User: The target is the glutaredoxin-like domain DUF836: MTTLTLIGKPDCHLCDVASEVIDAVIAELPDAAAEQIEIVEASIKDDPALYELWWEKIPVVLIDGELHAHWRVSPDRLRAALEESVRTVAQSDQKESK
The starting minibinder is: PKSAEEILKAAEELYNKYKDKDEDVEAVEEFSNKLSAIVKENFSGESLELVKKLMLESNSEKPIEDAYMVIVKALIILS

The two are predicted to dock like this:
Amino acid sequence: MTTLTLIGKPDCHLCDVASEVIDAVIAELPDAAAEQIEIVEASIKDDPALYELWWEKIPVVLIDGELHAHWRVSPDRLRAALEESVRTVAQSDQKESK
Amino acid sequence: PKSAEEILKAAEELYNKYKDKDEDVEAVEEFSNKLSAIVKENFSGESLELVKKLMLESNSEKPIEDAYMVIVKALIILS
């Protein structure tokens, strides 16, 4: 299971753009890969710890808790990162089976 | 301690290095980290809260320019 976290704030144009990029990239993935990805949205309005950590970088995209991108999200880089994360899980399962 | 003019100069020099790199994820991260260092070294207490408030209010498509302008606006208000 790959977790993609979008950390945003209210009334945030770049957050909306990032969300649209994320949705488009997920829609392009095969259904099997997309099913391995959980999207979590969080807002700094509701979580002071996230605000203190990320206030100058919103929106933030994390993949499995690691910073992937902030402010702007590259569709090509995001797709590559998600495919690699899903592929690594699949390879681990296949390698363990052999 | 840095004067307002010295802080603005440091922020402007950083902005000029990165202003055309909004689409480069690594460059954006480098800018953000270096700008954060400038802010945390030179703003504290109420002045830092002003910077955070101005960052919250920023809402444009150019995050590097927005962050630089937050510094400019904060220094103008504090002057």
């Amino acid at each position: 299971m790959t977790t993609l976290t979008l950390i945003g704030k209210p009334d945030c144009h770049l957050c909306d753009v990032a969300s649209e990029v994320i949705d488009a990239v997920i829609a392009e993935l095969p259904d099997a890969a997309a099913e391995q990805i959980e999207i979590v949205e969080a807002s700094i309005k509701d979580d002071p710890a996230l605000y203190e950590l990320w206030w100058e970088k919103i929106p933030v995209v994390l993949i499995d808790g690691e910073l992937h991108a902030h402010w702007r999200v590259s569709p090509d880089r995001l797709r590559a990162a998600l495919e690699e994360s899903v592929r690594t899980v699949a390879q681990s399962d296949q390698k363990e089976s052999k | 301690p840095k004067s307002a003019e010295e802080i603005l100069k440091a922020a402007e020099e950083l902005y000029n290095k990165y202003k055309d790199k909004d689409e480069d994820v690594e460059a954006v991260e480098e800018f953000s980290n270096k700008l954060s260092a400038i802010v945390k070294e030179n703003f504290s207490g109420e002045s830092l809260e002003l910077v955070k408030k101005l960052m919250l209010e920023s809402n444009s498509e150019k995050p590097i320019e927005d962050a630089y302008m937050v510094i400019v606006k904060a220094l103008i208000i504090l002057s």
All structures and binding outcomes here are computed, not measured.

How does binding shift, if at all, with the binder substitutions V28H and P63Y?

Reply: Predicted binding shifts sharply downward. Binder V28 and P63 originally rest against target W71, with P63 also meeting target L14. Larger rings may crowd this patch, but the variant has no reliable pose. The starting design remains the reference, the best so far, on which each trial builds.

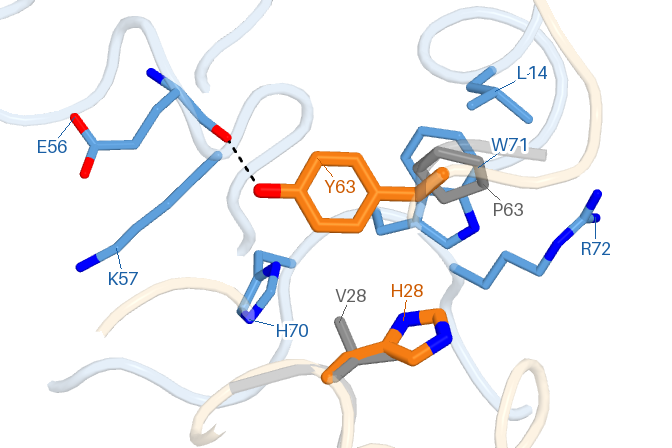
P63Y and V28H near target L14 and W71, with old side chains gray, new ones orange and target residues blue. Dashes in these pictures mark polar contacts in a single prediction; the text follows the consensus of the predictions, so the two can differ.

User: Do L48Y and I64T reduce affinity?

Reply: No, predicted affinity stays about level, so the reference stands. Binder Y48 lies more fully against target W55 than leucine does, to no evident benefit, while position 64 only grazes target W71 either way.

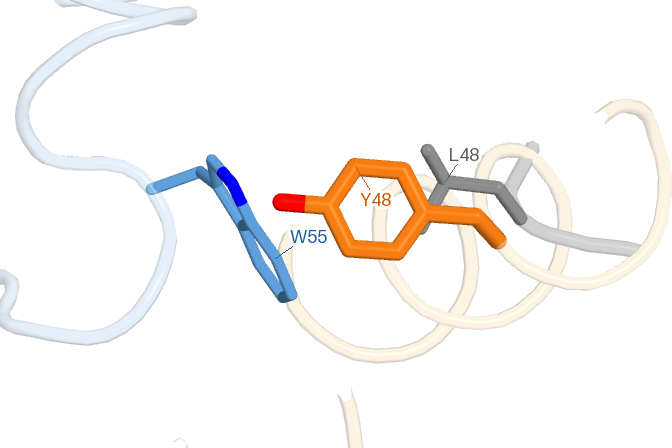
L48Y beside target W55.

User: Are N33I and N59F likely to make the binder stickier?

Reply: No, it is predicted to be less sticky, so neither is kept. Binder N33 hydrogen-bonds to target K57, and binder N59 to the backbone of target D11 and H13. Hydrophobic side chains cannot make those bonds, a plausible cause, though the new pose is uncertain.

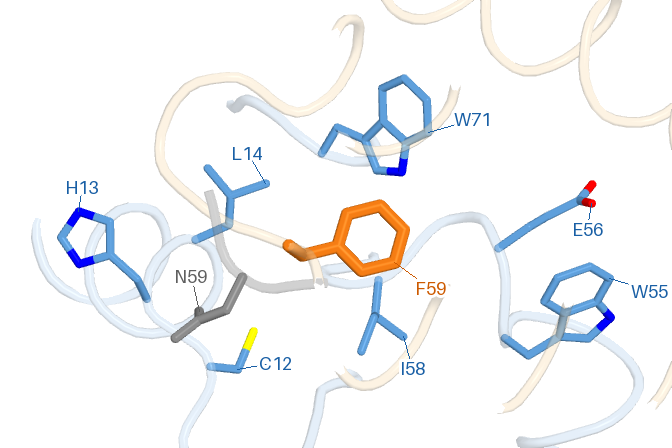
N59F with target C12, H13 and L14.

User: Label V25L with P63F as gain, loss or neutral.

Reply: A large predicted loss, and both are dropped. In the reference, binder V25 touches target R77, but the variant cannot be placed reliably. An aromatic may again fit poorly in the proline's spot against target L14 and W71, although neither trial isolates it.

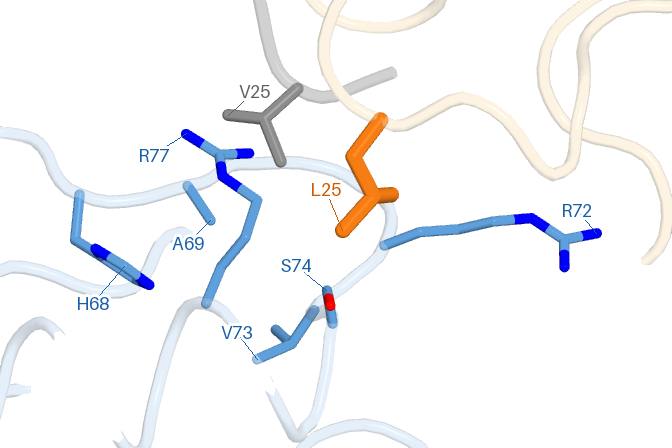
V25L near target R72, S74 and R77.

User: Do K52D and M55N make this a weaker binder?

Reply: Yes, far weaker in the prediction, leaving the reference unchanged. Both original residues, on helix 3, lean on target W55, and binder K52 forms a salt bridge with target E52. No dependable pose emerges, but short polar replacements probably uncover the tryptophan, and aspartate could repel the glutamate.

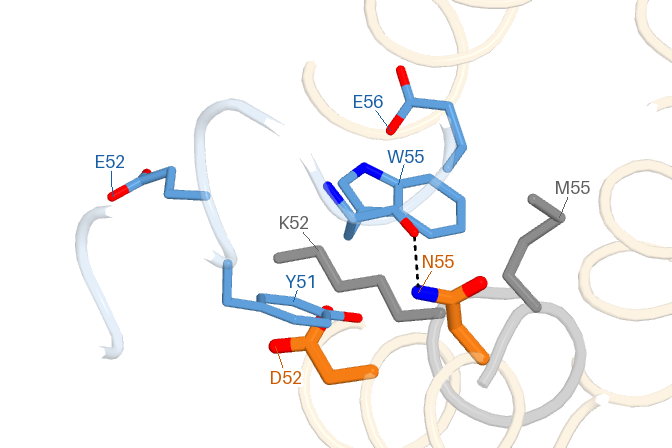
M55N and K52D with target Y51, E52 and W55.

User: How does binding shift with L35W and S58A?

Reply: It is predicted to shift upward, making this the reference. On helix 2, binder L35 has no steady partner, whereas W35 reaches target W55 and E56. Loop position 58 keeps its backbone hydrogen bond to target K9, and binder M55 gains contact with target W71. The broad indole ring plausibly fills spare space, though the alanine may contribute too.

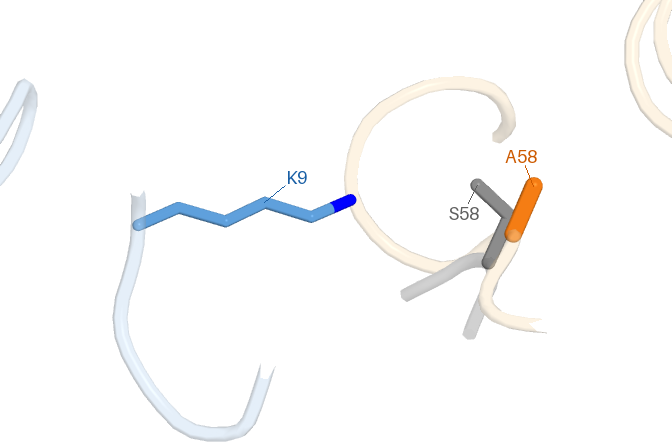
S58A beside target K9.

User: Do V28L and S32N reduce affinity?

Reply: No, they raise predicted affinity, and both join the reference. Binder L28 keeps target W71 and adds R72. Where binder S32 only brushes target K57 and H70, N32 hydrogen-bonds to target K57 and the E56 backbone while resting against H70 and W71. Slightly longer side chains seem to bridge the gap better.

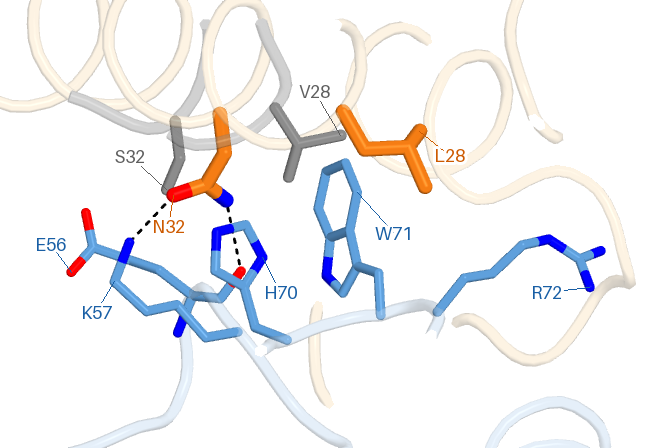
S32N and V28L with target E56, K57, W71 and R72.

User: Are V25F and L48P likely to make it stickier?

Reply: No, it is expected to be less sticky, so the reference holds. Binder F25 trades target R72 and S74 for H68, A69 and H70, and binder L28 also loses R72. Proline at 48 gives up target W55 and may distort helix 3.

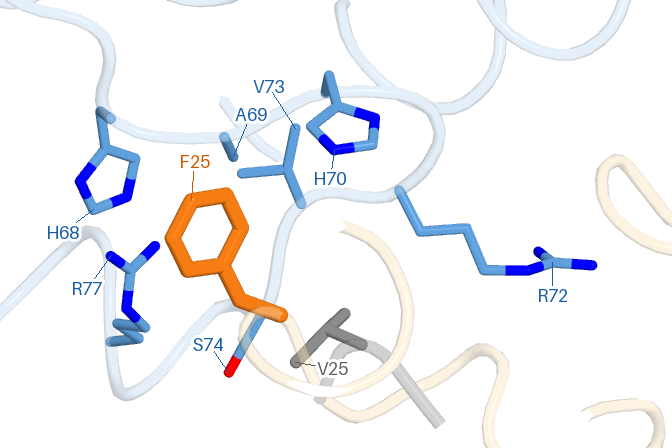
V25F among target H68, H70, R72 and R77.

User: Is F31P with N33H a gain, a loss or neutral?

Reply: A predicted loss, so neither is retained. Binder F31's contact with target W71 disappears, as does binder N33's faint touch on target K57. Proline removes an aromatic surface and probably disturbs helix 2 as well.

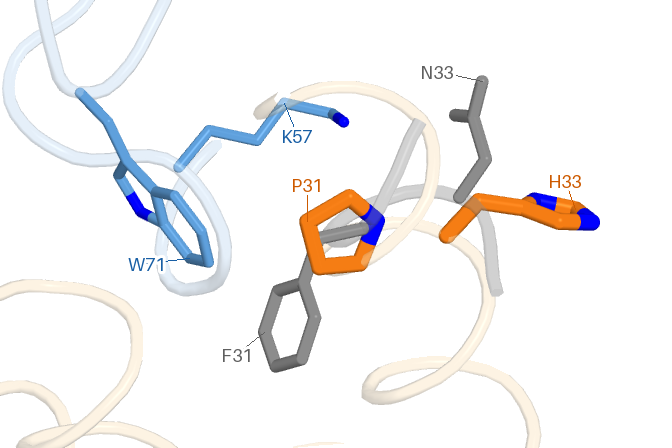
F31P and N33H with target K57 and W71.

User: Would E23R and N32L make it a weaker binder?

Reply: Yes, it is modelled as weaker, and both are discarded. Binder E23's salt bridge with target R72 gives way to two neighboring positive charges. Binder L32 still fits against target H70 and W71 but lacks the hydrogen bonds to E56 and K57. Either lost polar pairing could be responsible.

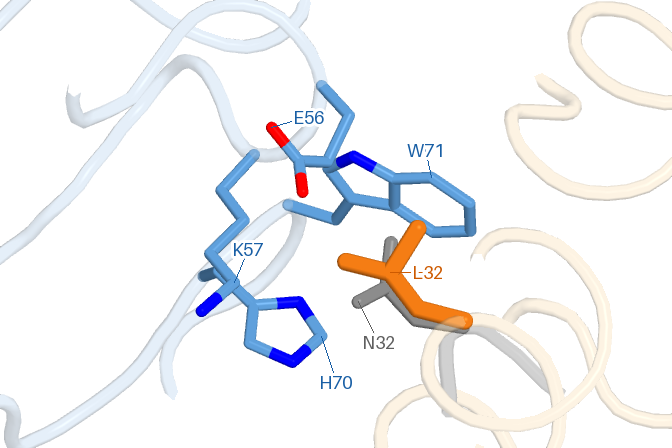
N32L amid target E56, K57, H70 and W71.

User: Does binding shift with E61N and I64F?

Reply: Predicted binding hardly shifts, and the reference stays. Binder position 61 loses target H13 but keeps its backbone hydrogen bond to target R72. Binder F64, on helix 4, meets target W71 more fully than isoleucine does. These changes may cancel, or each may matter little.

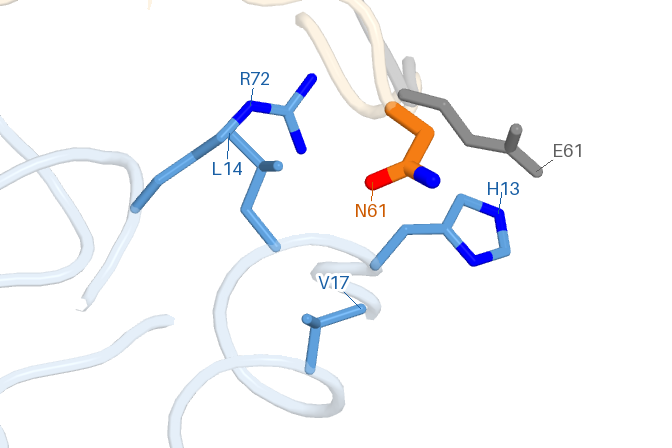
E61N near target H13, L14 and R72.

User: Do E26D and E61D reduce affinity?

Reply: No, computed affinity rises, and this becomes the reference. Binder E26 scarcely reaches target R77, but D26 forms a salt bridge with it, while binder E29 loses its own. Binder D61 leaves target H13 yet keeps the backbone bond to target R72. Since charge is conserved, the shorter acids may simply sit better.

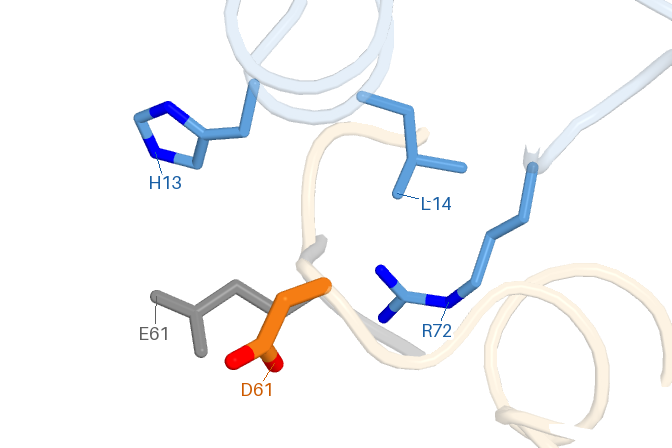
E61D near target H13, L14 and R72.

User: Are L28V and N32S likely to make it stickier?

Reply: No, it is predicted to be far less sticky, so the reference keeps L28 and N32. The restored valine and serine touch only target W71, giving up R72, H70 and the hydrogen bonds to E56 and K57. This supports the idea that reach matters here.

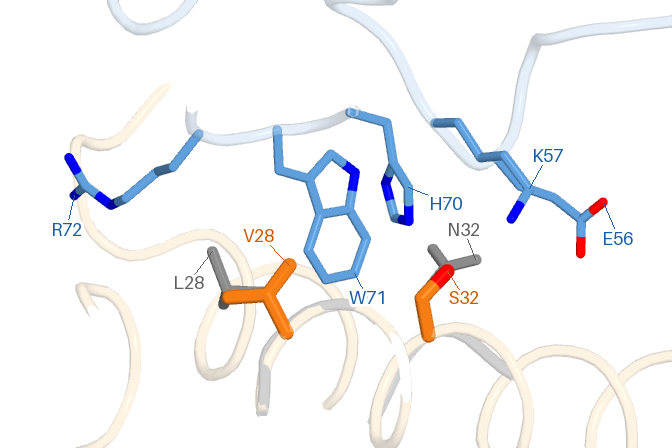
N32S and L28V with target E56, K57, W71 and R72.

User: Label N33S with E49D as gain, loss or neutral.

Reply: Neutral in the prediction, and neither is adopted. Binder N33 only skims target K57, while binder E49 and both replacements lack steady target contacts, so little seems to be at stake.

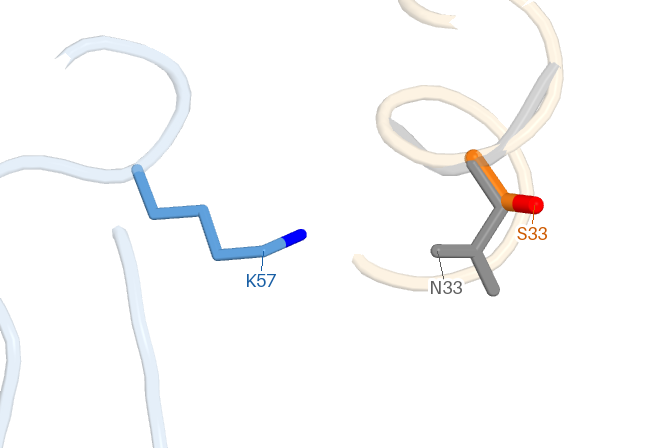
N33S beside target K57.

User: Do D22L and D61Y make it a weaker binder?

Reply: Yes, predicted binding is much weaker, so the reference stands. Binder position 22 keeps its backbone bond to target R72, but Y61 loses its own and lies against target H13. Binder N59 also loses its bond to the target D11 backbone. Despite some new contacts, the bulky tyrosine may rearrange this loop unfavorably, and removing two negative charges near an arginine could also hurt.

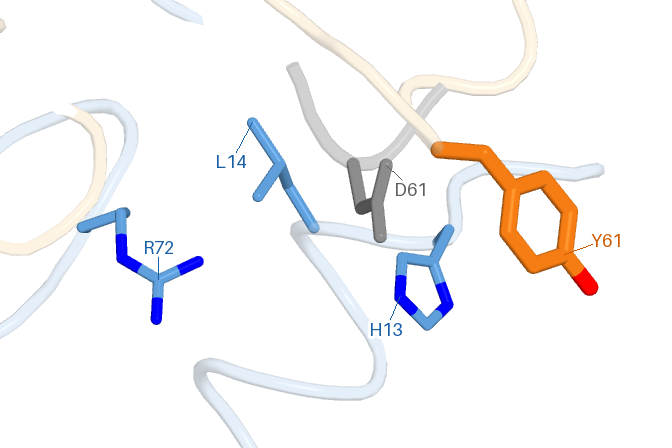
D61Y near target H13, L14 and R72.

User: How does binding shift with N32S and M55W?

Reply: Modelled binding shifts steeply downward, and neither is kept. Binder S32 hydrogen-bonds to target K57 and H70 but misses the E56 backbone. The binder's new tryptophan contacts target W55, E56 and W71, yet binder positions 55 and 58 both lose their backbone bonds to target K9. Its bulk may displace that stretch, though the serine could share the blame.

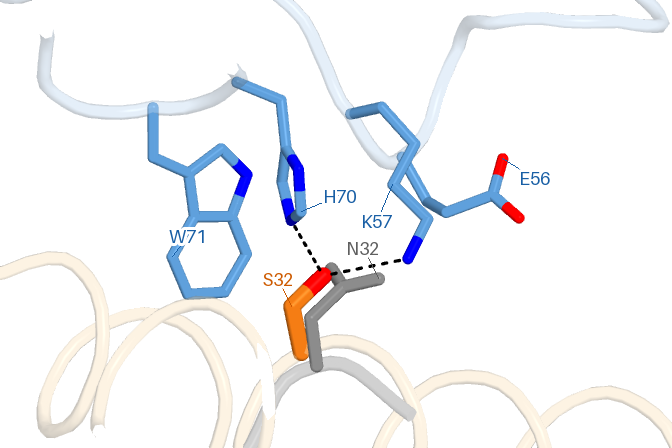
N32S amid target E56, K57, H70 and W71.

User: Which design is best overall?

Reply: The one carrying E26D, V28L, S32N, L35W, S58A and E61D, which has a confidently modelled interface and far better predicted binding than the start. Its sequence is: PKSAEEILKAAEELYNKYKDKDEDVDALEEFNNKWSAIVKENFSGESLELVKKLMLEANSDKPIEDAYMVIVKALIILS

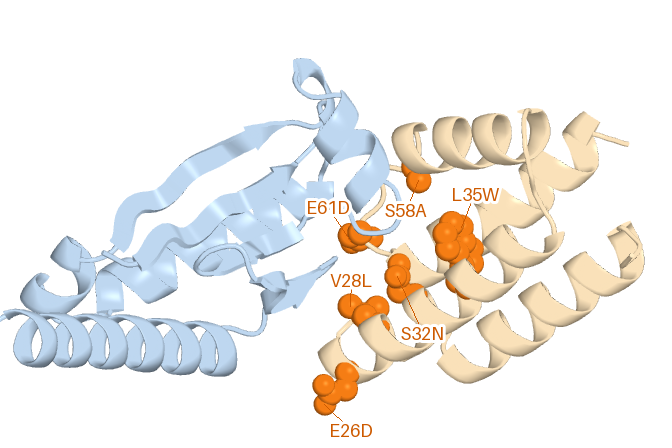
The final complex, with the target pale blue, the binder pale orange and side chains that differ from the start as orange spheres.

User: What does this target want from a binder?

Reply: The predictions favor hydrophobic cover for two target tryptophans: binder L28, F31, P63 and A67 around W71, binder W35, L48 and V51 around W55, and binder M55 touching both. They also favor asparagine at 32 for hydrogen bonds to target E56 and K57, acids at 23 and 26 facing target R72 and R77, and lysine at 52 facing target E52. Binder positions 55 to 61 should preserve their hydrogen bonds to target K9, D11 and R72.

They disfavor aromatics at 55, 59, 61 and 63, prolines at 31 and 48, serine or leucine at 32, and charge reversals at 23 and 52. Because the substitutions come in pairs, each single-position preference remains an inference.